# Editing a nanobody against a helix-turn-helix regulator

The target is a helix-turn-helix transcriptional regulator from Exiguobacterium.

Target sequence: MVSTKNQTLIELRKSLEMNQEEFGNYLGVAKSTVSYWENGGTPSGKRIVDVSRKLGLNFGKYFFGNHVQES

Starting nanobody, the first template, numbered sequentially: QVQLVESGGGLVQAGGSLRLSCAASGSLSNIVQIGWYRQAPGKERELVAAIALTTGFTYYADSVKGRFTISRDNAKNTVYLQMNSLKPEDTAVYYCAAYDDVRIRLYWGQGTQVTVSS

Every structure and effect on binding here is computed, not measured.

## A50->V/Y59->H/Y99->S/D101->S

Binder A50 grazes target Y26, and Y59 rests on target N25 and Y26. Y99 covers target L12, S15, L16 and L57, while D101 salt-bridges target K61. Which is predicted to bind more tightly, variant or template?

Prediction: The template, by far. No reliable pose emerges. The two serines may give up too much nonpolar and charged contact.

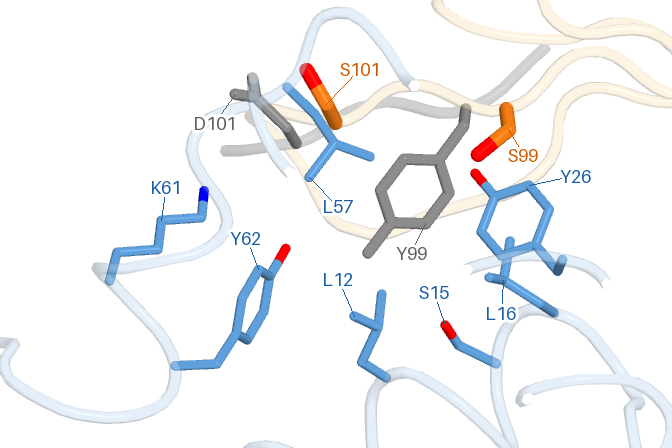
Y99->S/D101->S near target L12, L16 and K61, with old side chains gray, new ones orange and target residues blue. Dashes in these pictures mark polar contacts in a single prediction; the description keeps to bonds found in a majority of the models.

## A52->G/F57->Y/D101->T/L106->F

Binder A52 skims target R53 through G56, F57 meets target K54, D101 pairs with target K61, and L106 lies against target S15 and L16. Would predicted binding suffer?

Prediction: Yes, severely. The pose is uncertain, and the lost negative charge is one possible cause.

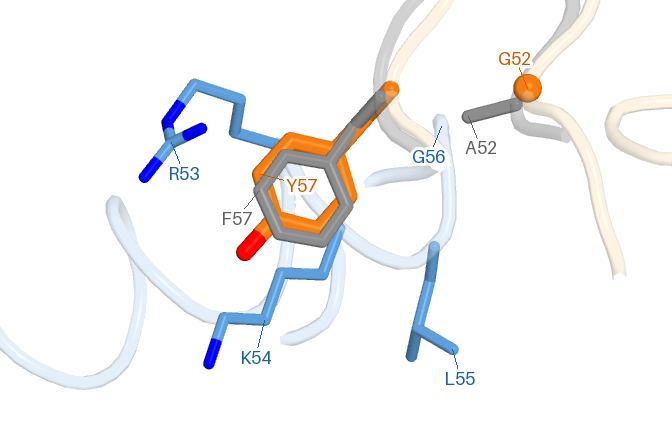
F57->Y/A52->G overlaid on the template's pose, beside target R53 through G56.

## F57->A/Y99->L/D101->E/R105->Q

Binder F57 touches target K54, Y99 covers the target's leucines and hydrogen-bonds to its S15, D101 pairs with target K61, and R105 grazes target S15. Does this variant gain or lose predicted affinity?

Prediction: It gains greatly and becomes the template. L99 fits against target L12, L16 and L57, and E101 makes a backbone hydrogen bond to target K61. A57 and Q105 make little contact. Binder Y37 adds packing against target L16 and I104 gains target L12 and S15, while T55 loses its hold on target R53. Leucine may suit the nonpolar patch better than bulky tyrosine, though no edit is isolated.

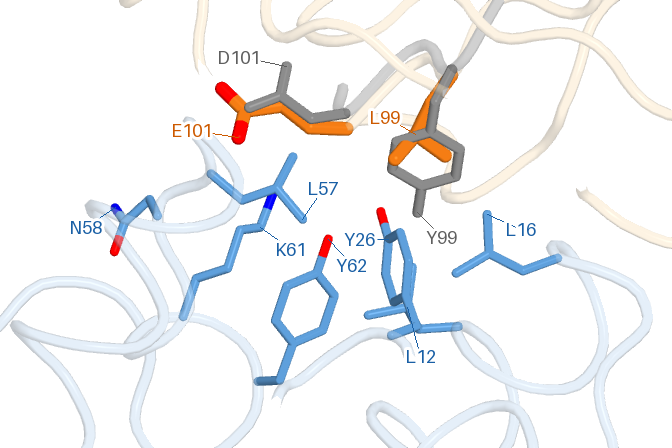
Y99->L/D101->E near target L12, L16, L57 and K61.

## A52->L

Binder A52 lightly touches target L55 and G56. Is the variant or the template expected to bind better?

Prediction: The template, by a wide margin. The variant cannot be placed reliably, perhaps because leucine needs more room than this spot offers.

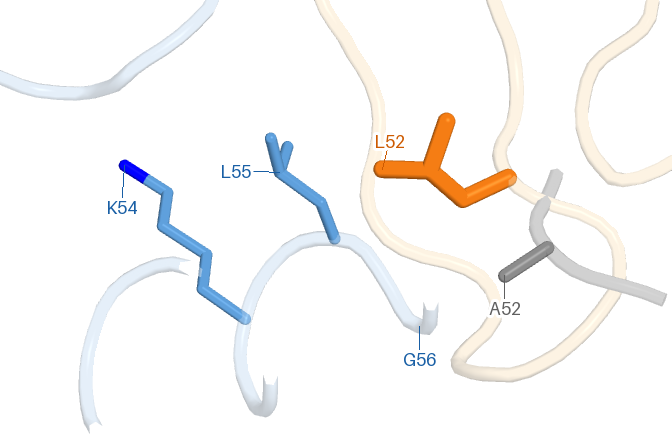
A52->L beside target K54, L55 and G56.

## Q33->I

Binder Q33 leans on target Y26 and hydrogen-bonds to it. Would this edit harm modelled binding?

Prediction: Yes, greatly, leaving no dependable pose. Isoleucine's side chain cannot make that hydrogen bond, which probably matters in this template.

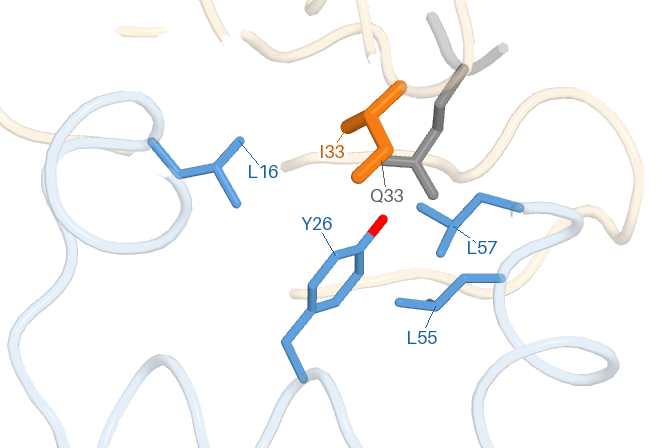
Q33->I near target Y26 and L55.

## A52->F

Binder A52 sits just within reach of target L55 and G56. Does predicted affinity rise or fall with a ring here?

Prediction: It falls sharply. F52 does press against target Y26 and L55, so contacts alone do not explain the loss. As with leucine, bulk may disturb the surrounding fit.

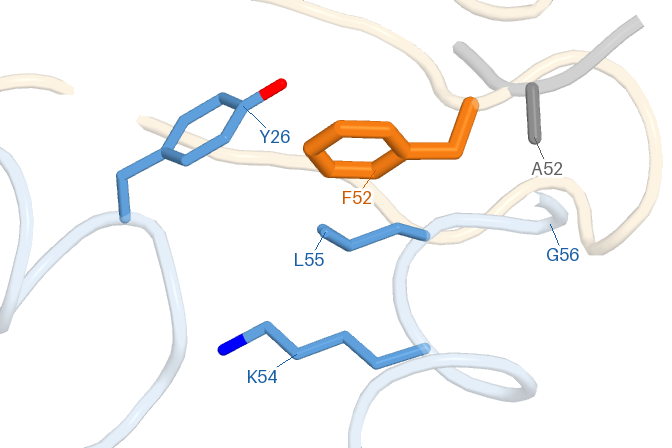
A52->F near target Y26, L55 and G56.

## V32->H/T55->Y/Y59->M/I104->E

Binder V32 touches target L57, T55 grazes target R53 and G56, and Y59 meets target Y26. I104 nestles among target E11, L12 and Y62. Which design should bind more tightly?

Prediction: The template, by far. The variant docks differently, with H32 and M59 near target T42, Y55 without steady contact, and E104 salt-bridging target R47. Glutamate plausibly fits poorly in the original, partly nonpolar site beside target E11.

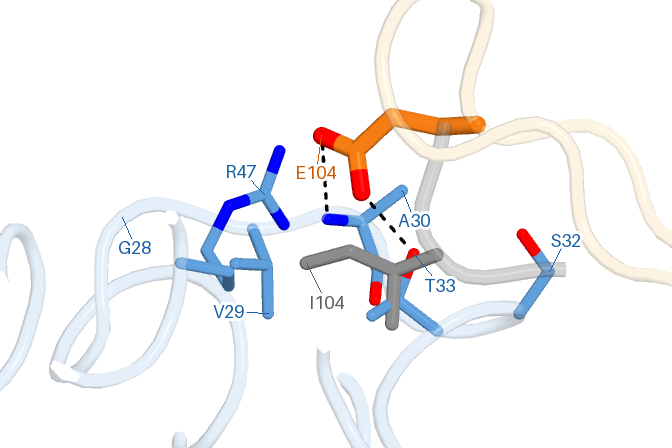
I104->E near target A30, T33 and R47, with the template laid onto the variant's pose.

## Q33->I/Y59->H/L99->F/E101->S

Binder Q33 and Y59 hold target Y26, L99 meets the target's leucines, and E101 has a backbone bond to target K61. Would computed binding suffer?

Prediction: No, it holds about steady, and the template stays. I33 meets target L55, H59 target N25 and Y26, and F99 target L12, S15 and L16, while S101 makes little contact. Binder A50 gains target Y26 and T55 regains target R53, though other contacts lapse. This rearrangement may offset Q33->I, so costly alone.

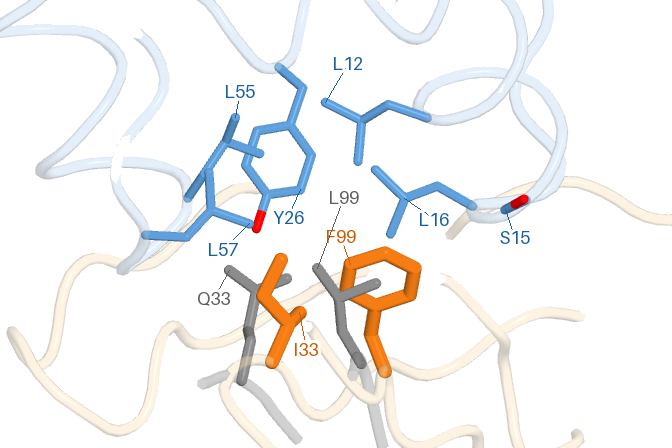
L99->F/Q33->I near target L12, L16, Y26 and L55.

## Q33->G/V102->L/I104->F/L106->G

Binder Q33 bonds to target Y26, V102 grazes target K61, and I104 and L106 line the target helix bearing L12 and L16. Is affinity expected to grow or shrink?

Prediction: It shrinks greatly, with no trustworthy pose. The glycines remove two contacting side chains and may loosen the loops.

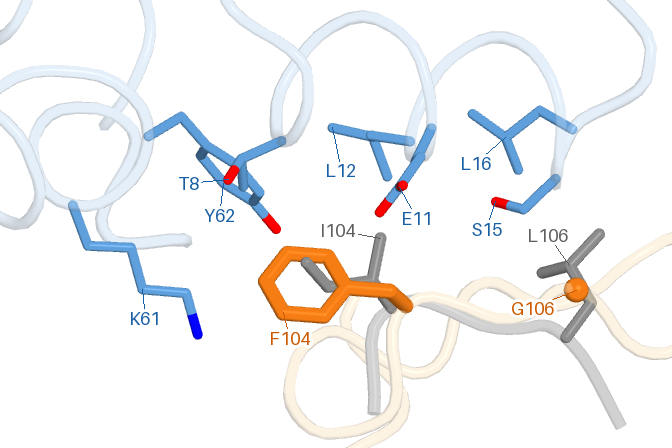
I104->F/L106->G near target L12, S15, L16 and Y62.

## L99->F

Binder L99 sits against target L12, L16 and L57. Which gives tighter modelled binding, leucine or phenylalanine?

Prediction: The template's leucine. F99 reaches the same three residues, but binder L106 loses target S15, and binder E46 comes near the like-charged target E22. The larger ring may nudge the nanobody into a poorer position.

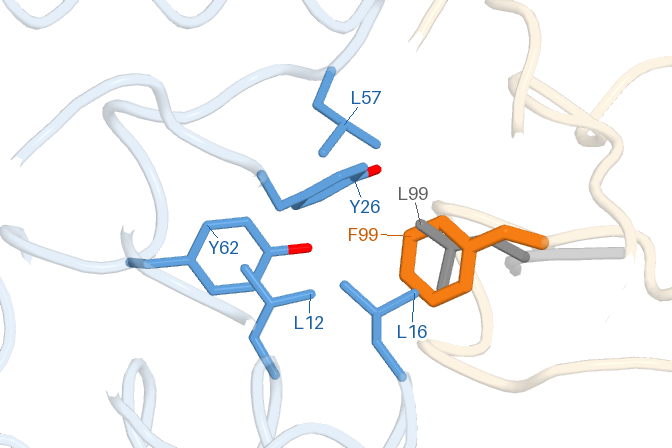
L99->F among target L12, L16 and L57.

## A57->K/Y59->E/I104->W/L106->Y

Binder A57 skims target R53 and K54, Y59 meets target Y26, and I104 and L106 touch target L12 and L16, respectively. Would these edits weaken predicted binding?

Prediction: Yes, drastically, and the pose is unresolved. Lysine near positive target residues and large rings against the helix could each contribute.

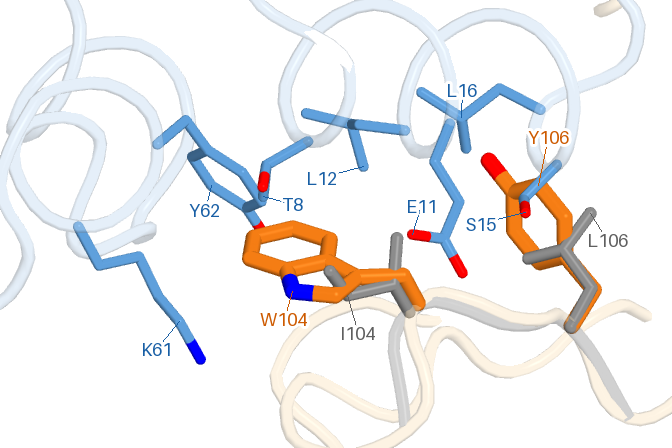
I104->W/L106->Y overlaid on the template's pose, near target L12, L16 and Y62.

## I34->M/L99->F/R103->K/L106->N

Binder I34 has no lasting contact, L99 meets the target's leucines, R103 grazes target E11, and L106 covers target S15 and L16. Does the variant gain or lose computed affinity?

Prediction: It loses heavily. M34 and K103 make no steady contact, F99 keeps target L12 and L16, and N106 hardly reaches the helix. Binder I104 loses its bond to target S15. Poorer helix packing may outweigh gains such as a salt bridge from E101 to target K61.

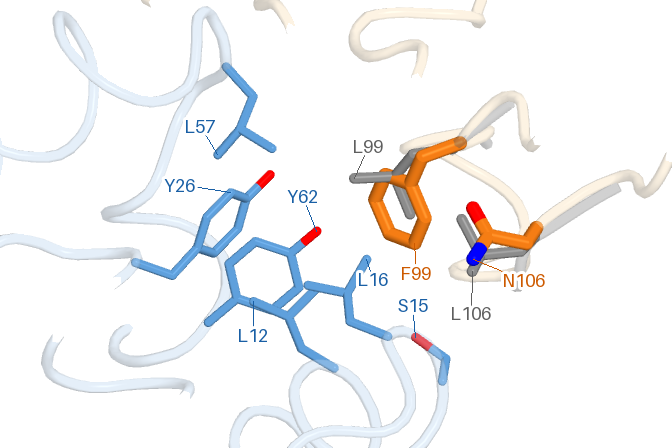
L99->F/L106->N near target L12, S15 and L16.

## Q33->R

Binder Q33 offers its neutral amide to target Y26. Is the variant or the template predicted to hold more tightly?

Prediction: The template, by a long way. No convincing pose appears. Arginine can hydrogen-bond, but its length and charge may not suit this largely nonpolar site.

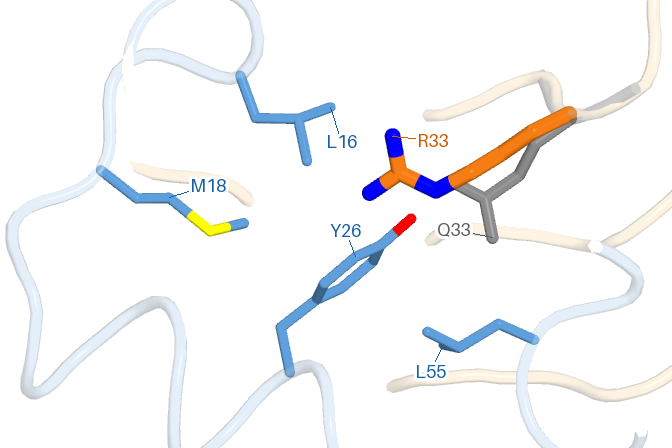
Q33->R overlaid on the template's pose, near target M18 and Y26.

## Q105->Y

Binder Q105 only brushes target S15. Would modelled binding suffer?

Prediction: No, it is about the same, and the template stays. Y105 finds no steady partner, suggesting that this side chain contributes little.

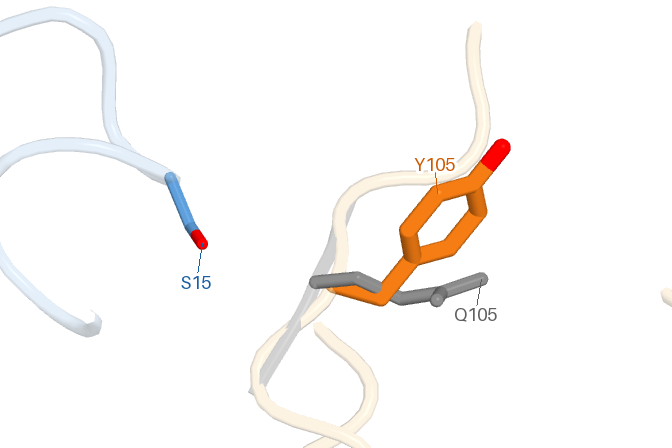
Q105->Y near target S15.

## Y59->W/E101->R/I104->L/L106->F

Binder Y59 touches target Y26, E101 bonds to target K61, and I104 and L106 flank target S15. Does predicted affinity go up or down?

Prediction: Far down, with no reliable pose. Arginine may repel target K61, though three reshaped packing residues could also be responsible.

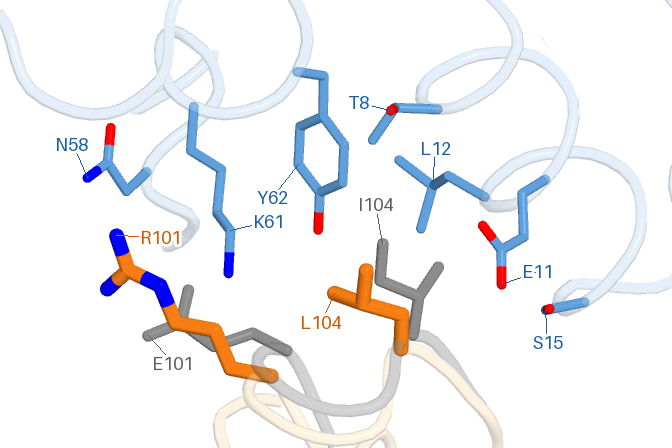
I104->L/E101->R overlaid on the template's pose, near target L12, K61 and Y62.

## E101->D

Binder E101 contacts target K61 through a backbone hydrogen bond. Which is expected to bind more tightly, variant or template?

Prediction: The variant, which becomes the template. D101, the starting residue restored, keeps that bond and adds packing and a salt bridge with target K61. The shorter side chain apparently places the same charge better.

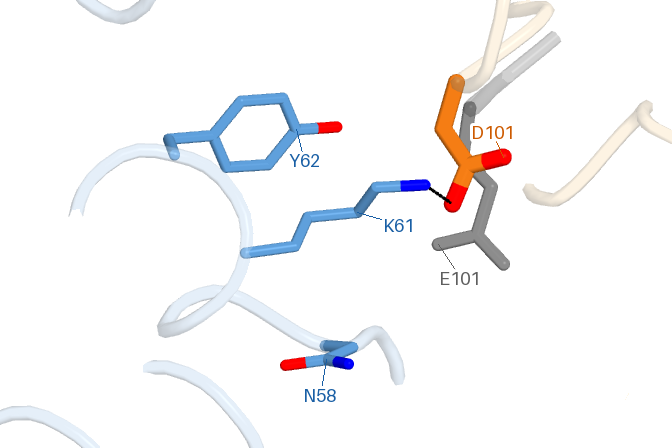
E101->D beside target N58, K61 and Y62.

## D101->G

Binder D101 holds target K61 by backbone bond, packing and salt bridge. Would this edit hurt predicted binding?

Prediction: Yes, badly. The pose becomes uncertain, probably because glycine removes the charge and makes the loop more flexible.

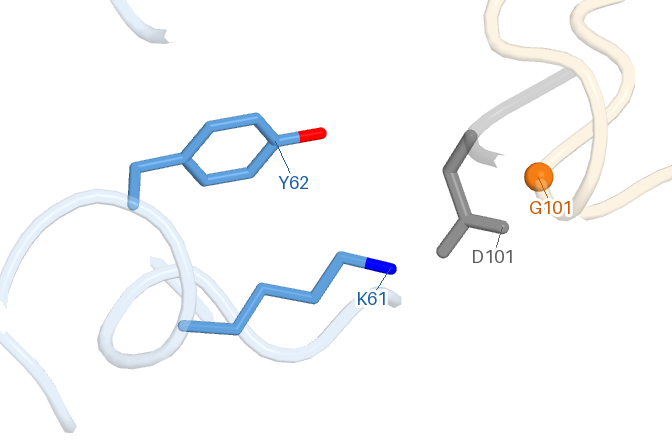
D101->G beside target K61 and Y62.

## Q33->I/A57->P/T58->N/L106->T

Binder Q33 bonds to target Y26, A57 and T58 graze target K54, and L106 covers target S15 and L16. Is modelled affinity gained or lost?

Prediction: Much is lost, and no dependable pose remains. Q33->I is costly alone in the previous template, and proline may also strain the backbone.

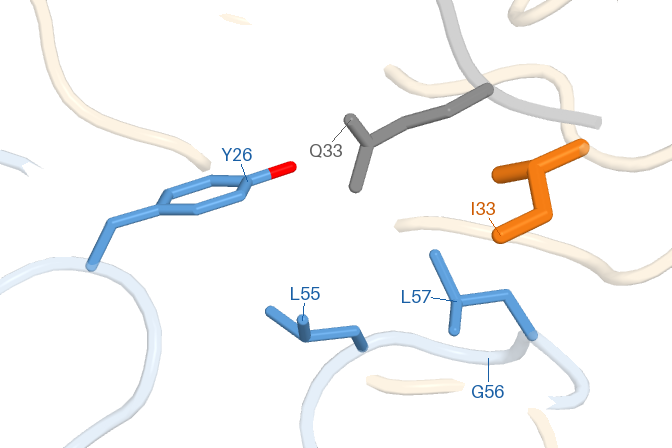
Q33->I near target Y26, L55 and L57.

## The best design and what the target favors

The best design carries F57->A/Y99->L/R105->Q and is predicted to bind far better than the start.

Its sequence: QVQLVESGGGLVQAGGSLRLSCAASGSLSNIVQIGWYRQAPGKERELVAAIALTTGATYYADSVKGRFTISRDNAKNTVYLQMNSLKPEDTAVYYCAALDDVRIQLYWGQGTQVTVSS

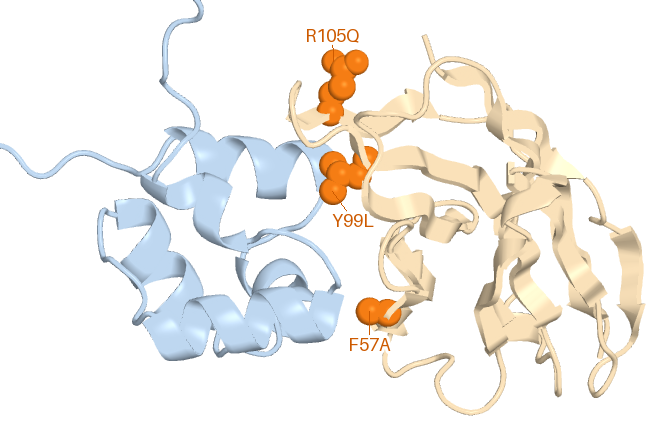
The whole complex, with the target pale blue, the binder pale orange and side chains that differ from the start as orange spheres.

The predictions favor medium-sized aliphatic side chains against the target helix bearing L12 and L16. Leucine beats phenylalanine at binder position 99, and I104 and L106 extend the packing, though both are edited only alongside other positions. Opposite target K61, they favor aspartate at 101 over glutamate or glycine.

Around target Y26, the favored design uses binder Q33 for a hydrogen bond and Y59 and L47 for packing. Its unedited framework also sets Y37 against target L16, and R45 and W108 against target E17. Binder position 105 appears tolerant.

The predictions argue against bulk at binder position 52, glycine at 101, and arginine or isoleucine at 33, although accompanying edits can make isoleucine acceptable.